The target is a bacterial DUF4209 domain-containing protein.

Target sequence: MTDPSDFDVSQLCKSMGENSWILHHLFVRLTEKYNAKSEDYLAFFYRSHLFDKSKQSIIEKGILAFFTEDYITAIHLFVPQIEAAIRTLVELKGGLLVVENNYDGFKFKTLDALLRDDIVKEYFGEDIAFYLRILLSDQRGWNIRNKVCHGISPIEEFNDSRADRIMHVMLCLAIVKERNA

Starting minibinder: MTFDELAKQIAEIIKEENDDEEGVELVEEFAKELKGEPNGDFELDLVGLIAYQWGLIKLVRRKNRQ

Computed backbone of the complex, before any changes:
């Protein structure tokens, strides 16, 4: 069997764009319904063991930026925390953190490699694991993490559509439960 | 578009195109919670938002396999 086709990637990207108004409306509606503040979202995120408690002030600033429509700040603060949380998920379940790829030793797995780990598929299923790769690290998709980290995101991509998807990833990671906690 | 109309539209898409019973059930639970249930709370509705997006993503993937 081959990897997911360029057609599969294209169709998901089309759907993410077409459905961005739905996701945005859901965030607005929920926040208004409960008069939710940044501390309410922060409390939700930290029910998960995947987010490093020593980084709480960074995540709080990201939430505040999101709700003031400062999407440049929100995306830049959330993306590193998302990668760290995914690395923690793979590490805690015995996944390999490094690969051997030269004579000088080992290097840490890329985010794309982490998202292909069976642990991610086990927690999220095949379809959602694919969504995470297309959104964050697949060159054929939105590829947000790589574009942000290399400084090549066009300024217009720091918008509500991208920020909503990044917030959605934070929420997906927030519902991962510790089996013995 | 009202929130009720949006939820109904999503549920219809899931029902017509979905062979993933878990996704349909989660979307229907979310629609129920967001139709103004008096006992819904913020955390439960956030879980529902996640489920709506998962349902939509699963539907796209299943249509591509047909």
């Amino acid at each position: 069997m081959t990897d997911p086709s360029d057609f599969d990637v294209s169709q998901l990207c089309k759907s993410m764009g077409e459905n961005s108004w739905i996701l945005h409306h859901l965030f607005v509606r929920l926040t208004e319904k409960y008069n939710a503040k940044s501390e309410d979202y922060l409390a939700f995120f930290y029910r998960s063991h995947l987010f490093d408690k020593s980084k709480q002030s960074i995540i709080e600033k990201g939430i505040l930026a999101f709700f003031t429509e400062d999407y440049i700040t929100a995306i830049h603060l959330f993306v590193p925390q998302i990668e760290a949380a995914i690395r923690t998920l793979v590490e805690l379940k015995g996944g390999l953190l490094v690969v051997e790829n030269n004579y000088d030793g080992f290097k840490f797995k890329t985010l794309d490699a982490l998202l292909r780990d069976d642990i991610v598929k086990e927690y999220f299923g095949e379809d959602i694991a694919f969504y995470l790769r297309i959104l964050l690290s697949d060159q054929r998709g939105w590829n947000i993490r790589n574009k942000v980290c290399h400084g090549i995101s066009p300024i217009e991509e720091f918008n509500d559509s991208r920020a909503d998807r990044i917030m959605h990833v934070m929420l997906c990671l927030a519902i991962v439960k510790e089996r013995n906690a | 578009m009202t929130f009720d109309e949006l939820a109904k539209q999503i549920a219809e898409i899931i029902k017509e195109e979905n062979d993933d019973e878990e996704g349909v059930e989660l979307v229907e639970e979310f629609a129920k919670e967001l139709k103004g249930e008096p006992n819904g709370d913020f955390e439960l509705d956030l879980v529902g938002l996640i489920a709506y997006q998962w349902g939509l993503i699963k539907l796209v993937r299943r249509k591509n396999r047909q």

All structures here are model-generated, and effects on binding are predicted from them, not measured.

What happens when the binder's Glu43 changes to Asn and Arg62 to Tyr?

Prediction: The pair is neutral, so the starting sequence remains the working design. In helix 3, Asn43 still touches target Phe44 but loses the salt bridge to target Arg47, which suggests that this bridge is dispensable. Position 62 makes no lasting contact either way.

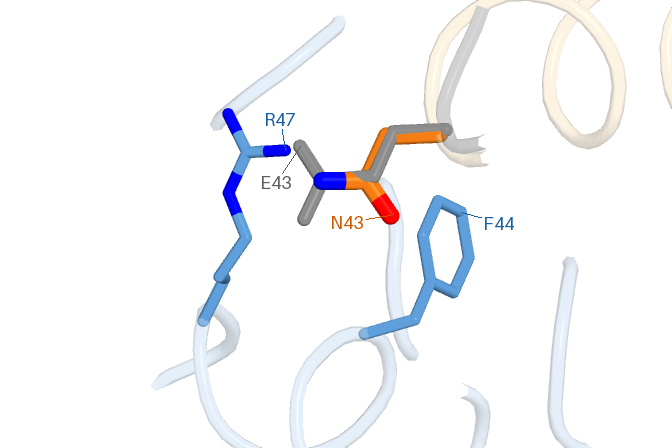
Glu43 to Asn beside target Phe44 and Arg47, with the old side chain gray, the new one orange and target residues blue. Each close-up shows one of several predicted models, with close polar atoms joined by dashes; the discussion ignores those that don't recur across predictions.

What about Glu43 to Tyr with Leu44 to Ile?

Prediction: Computed binding goes up sharply, and this mutant becomes the working design. Tyr43 gives up the salt bridge, lies against target Asp40 and Phe44, and hydrogen-bonds to the Asp40 backbone. Position 44 has no steady contact before or after, so tyrosine is the likelier contributor, though neither substitution is tested alone.

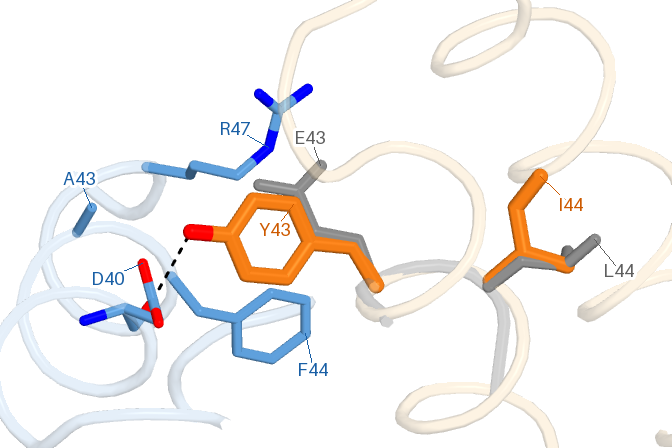
Glu43 to Tyr and Leu44 to Ile, with target Asp40, Ala43, Phe44 and Arg47.

How does Ile10 to Ala fare alongside Phe42 to Val?

Prediction: The mutant scores far below the working design. In helix 3, Phe42 nestles among target Leu30, Tyr34, Ala36, Asp40 and Tyr41, of which valine reaches only Tyr34. In helix 1, Ala10 loses target Ile22 and Leu26. Either loss of hydrophobic packing could be responsible.

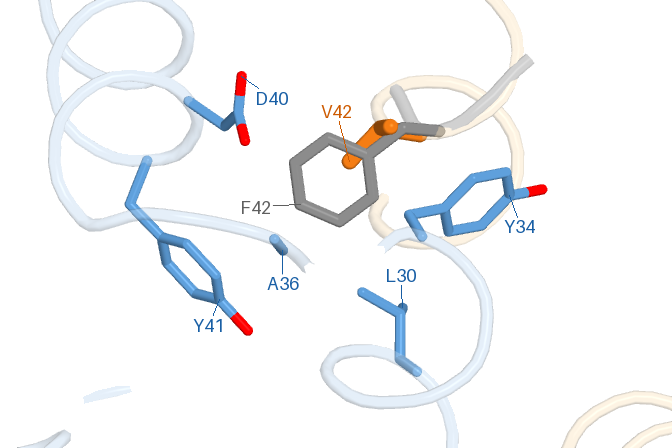
Phe42 to Val among target Leu30, Tyr34 and Tyr41.

What follows from Phe3 to Gln and Arg61 to Phe?

Prediction: Computed binding hardly moves, and neither substitution is kept. Gln3 lets go of target Leu26, Arg29, Leu30 and Lys33. Late in helix 3, Phe61 loses the salt bridge to target Asp127 but adds packing against target Asp8, Leu12 and Ile134, which may compensate.

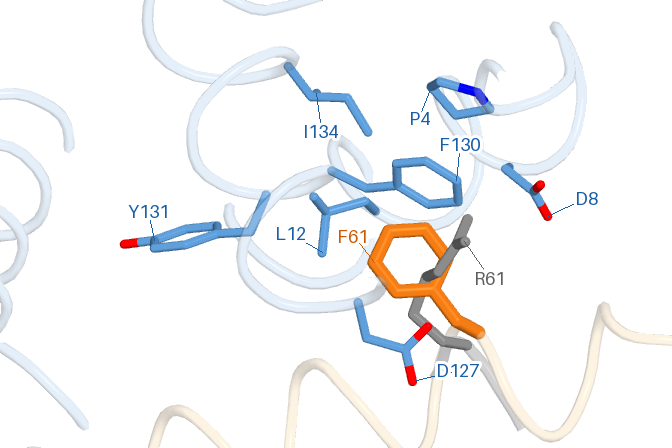
Arg61 to Phe near target Asp8, Leu12, Asp127 and Phe130.

And Ile50 to Asp with Trp54 to Met?

Prediction: These helix 3 substitutions are neutral together and are not carried forward. Asp50 loses target Phe44 and Ile175 but hydrogen-bonds to target His168, perhaps offsetting the cost of a charge in hydrophobic surroundings. Met54 keeps target Ile128 and Cys172 while losing Phe124 and Ile175.

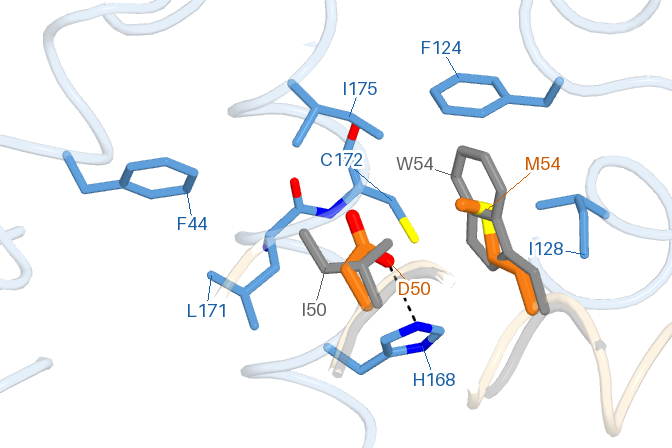
Ile50 to Asp and Trp54 to Met near target Ile128, His168 and Cys172.

What do Phe42 to Asn and Leu49 to Ile do?

Prediction: The calculation strongly disfavors them. The mutant cannot be placed reliably, so its contacts are unknown. A small polar asparagine probably cannot replace the ring's packing, and isoleucine may fit differently where Leu49 meets target Leu26 and Phe27.

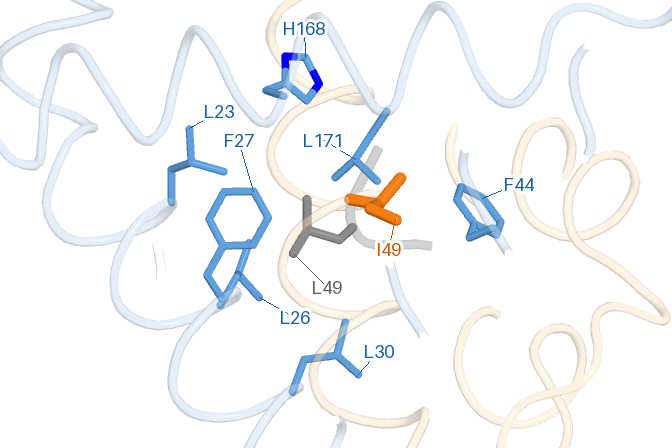
Leu49 to Ile, overlaid on the working design's pose, near target Leu26 and Phe27.

What if Phe42 goes to His and Ile50 to Thr?

Prediction: Computed binding drops steeply, and the binder shifts on the target. His42 retains only target Tyr34 and Tyr41, suggesting that a smaller, polar ring fills this site poorly. Thr50 loses target Phe44 and Leu171, though it gains Cys172 and a hydrogen bond from its backbone to target His168.

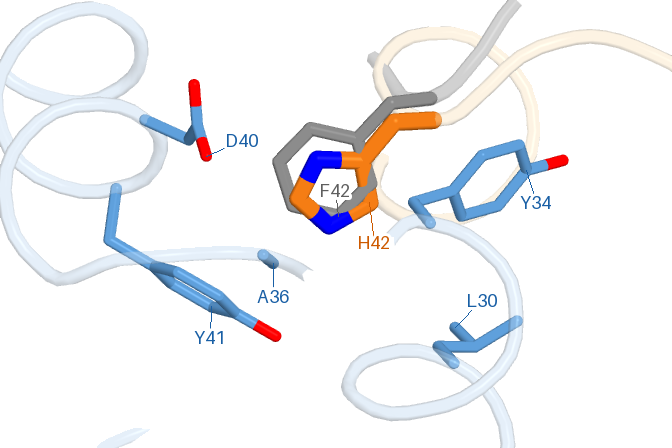
Phe42 to His among target Leu30, Tyr34 and Tyr41.

How do Thr2 to Trp and Tyr43 to Trp compare?

Prediction: This mutant scores below the working design. Trp43 keeps the hydrogen bond to the target's Asp40 backbone and still meets Phe44, but its other packing moves from Asp40 to target Ala43 and Arg47. The larger ring may fit less well. Near the binder's N-terminus, Trp2 loses a glancing contact with target Arg29.

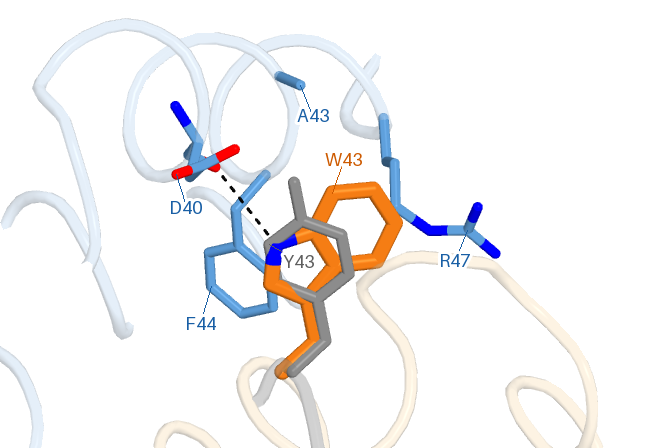
Tyr43 to Trp beside target Asp40, Ala43, Phe44 and Arg47.

What is the effect of Asp4 to Gln with Ile50 to Lys?

Prediction: The pair is strongly deleterious, leaving no dependable model of the complex. Gln4 removes the charge that pairs with target Lys33. Lysine puts a long, positive side chain where Ile50 meets target Phe44, Leu171 and Ile175, and it may lack the compensating hydrogen bond that aspartate finds.

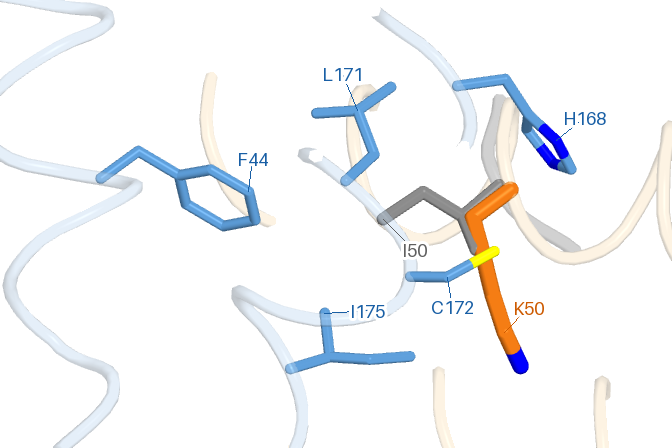
Ile50 to Lys near target Phe44, Leu171 and Ile175.

What about Phe3 to Ala and Asp45 to Asn?

Prediction: The mutant scores level with the working design, which stays. In helix 3, Asn45 loses the salt bridge to target Lys33 but keeps the hydrogen bond to target Tyr34. Ala3 has no lasting contact, again suggesting that the binder can spare Phe3.

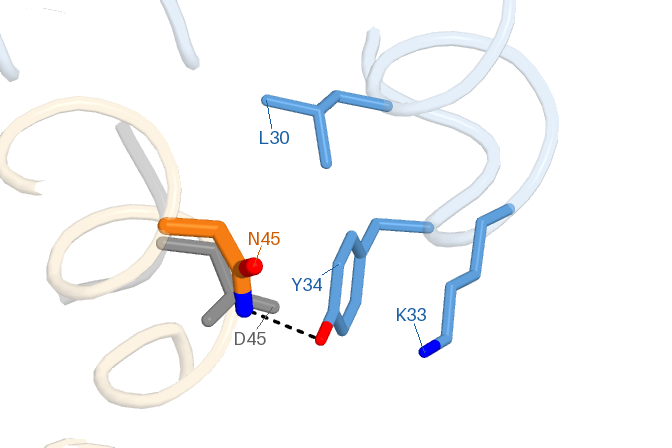
Asp45 to Asn beside target Leu30, Lys33 and Tyr34.

What happens with Ile10 to Ala and Glu33 to Arg?

Prediction: Computed binding goes far down. In helix 2, Glu33 forms salt bridges with target Arg47 and Lys177. Arginine loses both and brings a like charge close to that lysine. Repulsion is a plausible cause, but Ala10 also sheds its packing on target Ile22 and Leu26.

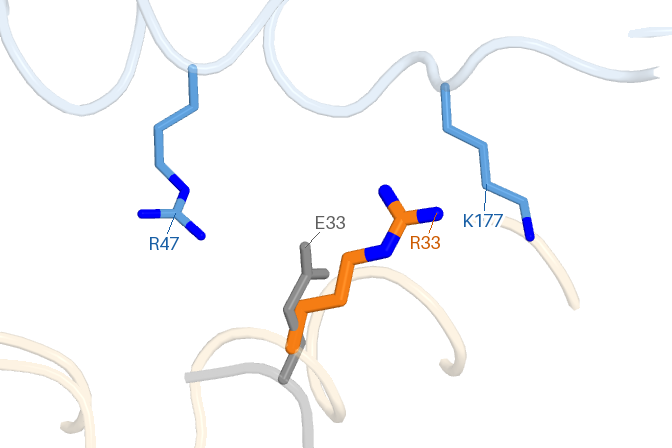
Glu33 to Arg beside target Arg47 and Lys177.

How does Leu49 to Phe do with Ile57 to Ala?

Prediction: The combination is heavily disfavored. Phe49 adds target Leu23 and Leu171 to its neighbors, while Ala57, further along helix 3, keeps target Tyr131 but loses Ile128. The ring may crowd its site, or alanine may leave a gap; the contacts do not settle which.

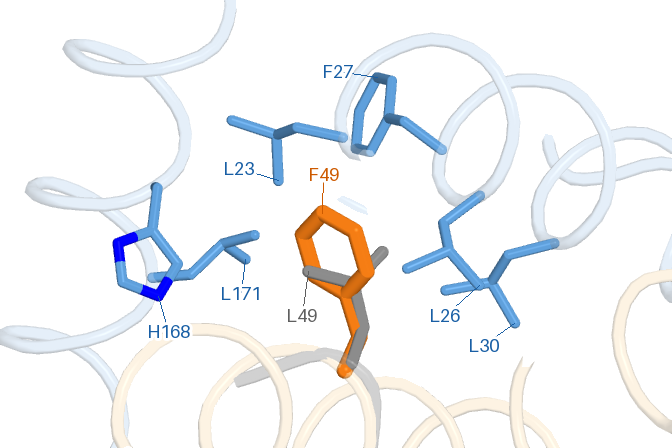
Leu49 to Phe among target Leu23, Leu26, Phe27 and Leu171.

And Phe3 to Met with Tyr43 to His?

Prediction: Computed binding goes down. Met3 touches only target Lys33. His43 keeps the hydrogen bond to the target backbone and the contact with Phe44, but rests on target Ala43 in place of Asp40. Since other mutants tolerate losing Phe3, replacing tyrosine is the likelier cause.

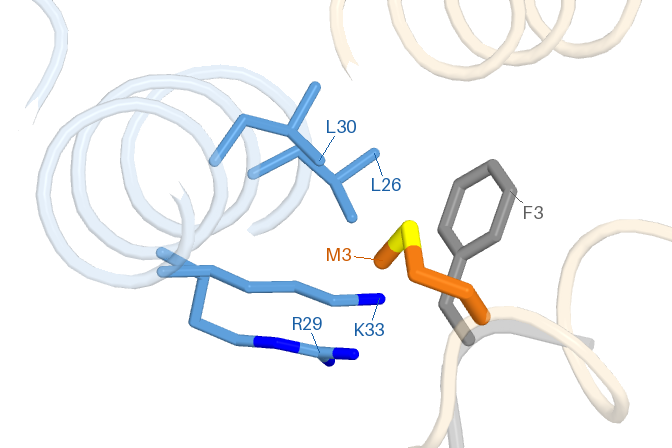
Phe3 to Met near target Leu26, Arg29, Leu30 and Lys33, with the old binder overlaid on the new pose.

What comes of Tyr43 to Ala and Leu46 to Pro?

Prediction: The mutant scores far below the working design, and its position on the target is uncertain. Alanine removes tyrosine's ring and hydroxyl. Proline replaces a leucine seated against target Leu30, Tyr41, Phe44 and Leu171 and, lacking a backbone NH, may distort helix 3.

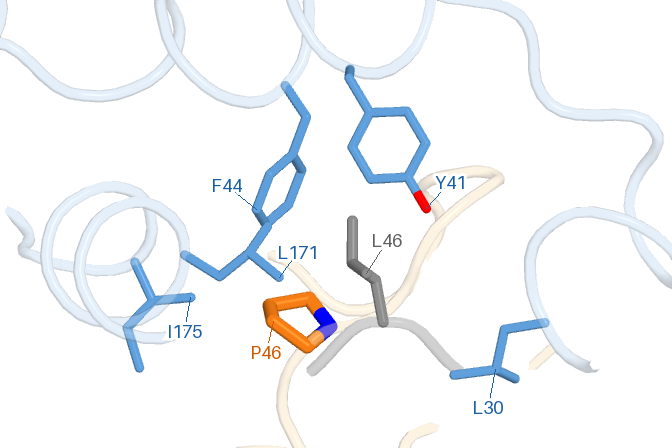
Leu46 to Pro near target Leu30, Tyr41, Phe44 and Leu171.

What if Phe42 changes to Arg and Gln53 to Trp?

Prediction: They are strongly deleterious together, and no trustworthy bound arrangement emerges. Arginine brings charge to the largely hydrophobic site of Phe42. In mid-helix 3, tryptophan may be too bulky where Gln53 touches target Leu23 and His168, and it cannot accept glutamine's hydrogen bond from target Arg165.

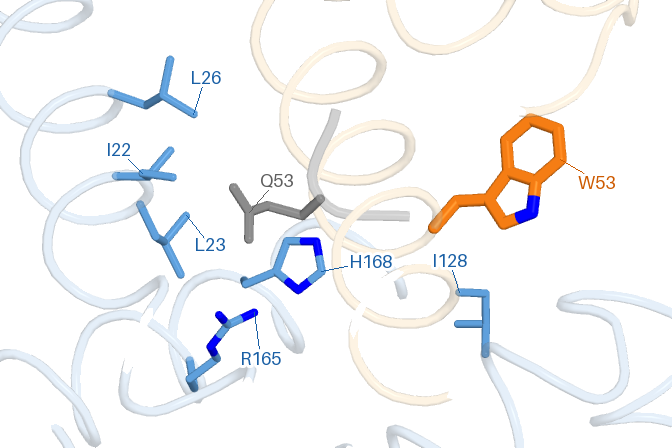
Gln53 to Trp, overlaid on the working design's pose, near target Leu23, Arg165 and His168.

How do Glu33 to Trp and Arg61 to Trp fare?

Prediction: Computed binding falls sharply. Trp33 still touches target Arg47 and Lys177, and Trp61 still touches target Asp127 and Phe130 while adding Pro4 and Asp8, but both positions lose their salt bridges. Given the neutral Phe61 mutant, losing Glu33 may matter more.

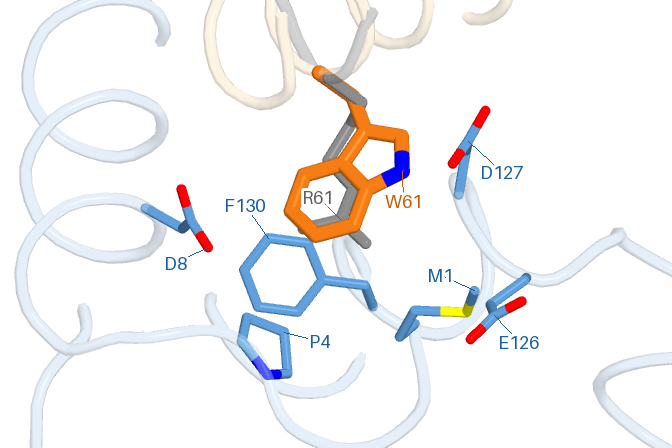
Arg61 to Trp near target Pro4, Asp8, Asp127 and Phe130.

What about Leu34 to Phe with Asp45 to Glu?

Prediction: The calculation favors this mutant, which becomes the working design. In helix 2, Leu34 only grazes target Arg47, whereas Phe34 lies against both it and target Phe44. The longer Glu45 keeps aspartate's contacts and adds a salt bridge to target Arg29. Extra reach at either position could explain the gain.

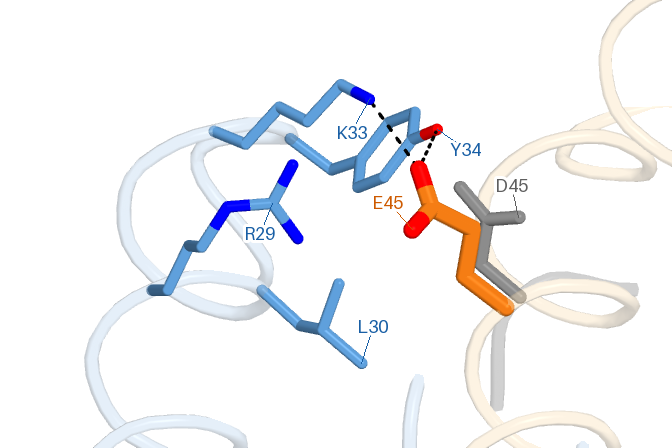
Asp45 to Glu beside target Arg29, Leu30, Lys33 and Tyr34.

The best design overall carries Glu43 to Tyr, Leu44 to Ile, Leu34 to Phe and Asp45 to Glu. Its computed binding is far above that of the start, and its interface is modelled with confidence.

Final sequence: MTFDELAKQIAEIIKEENDDEEGVELVEEFAKEFKGEPNGDFYIELVGLIAYQWGLIKLVRRKNRQ

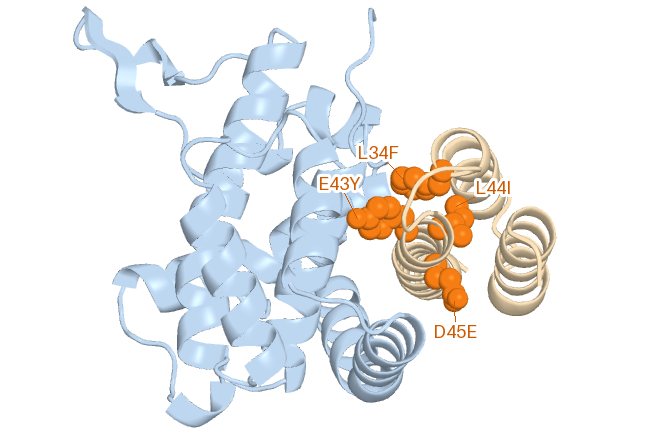
The final complex, with the target pale blue, the binder pale orange and side chains that differ from the start as orange spheres.

What does this target want from a binder?

The predictions favor a hydrophobic face on binder helix 3, built from Phe42, Leu46, Leu49, Ile50, Trp54 and Ile57, with Gln53 hydrogen-bonding to target Arg165. They prefer phenylalanine at 42, beside target Tyr34 and Tyr41, and tyrosine at 43, reaching the target's Asp40 backbone. Binder Phe34 adds cover over target Phe44. Acidic side chains suit the target's basic patches: binder Glu33 for Arg47 and Lys177, and binder Glu45 for Arg29 and Lys33. Binder position 3 appears tolerant, and Asp50 with Met54 is accommodated.

The calculation disfavors mutants with smaller or polar residues at binder position 42, no acid at 33, alanine at 10 or 57, proline at 46, lysine at 50, or large rings at 49 or 53. Because the substitutions come in pairs, each single-position preference remains an inference.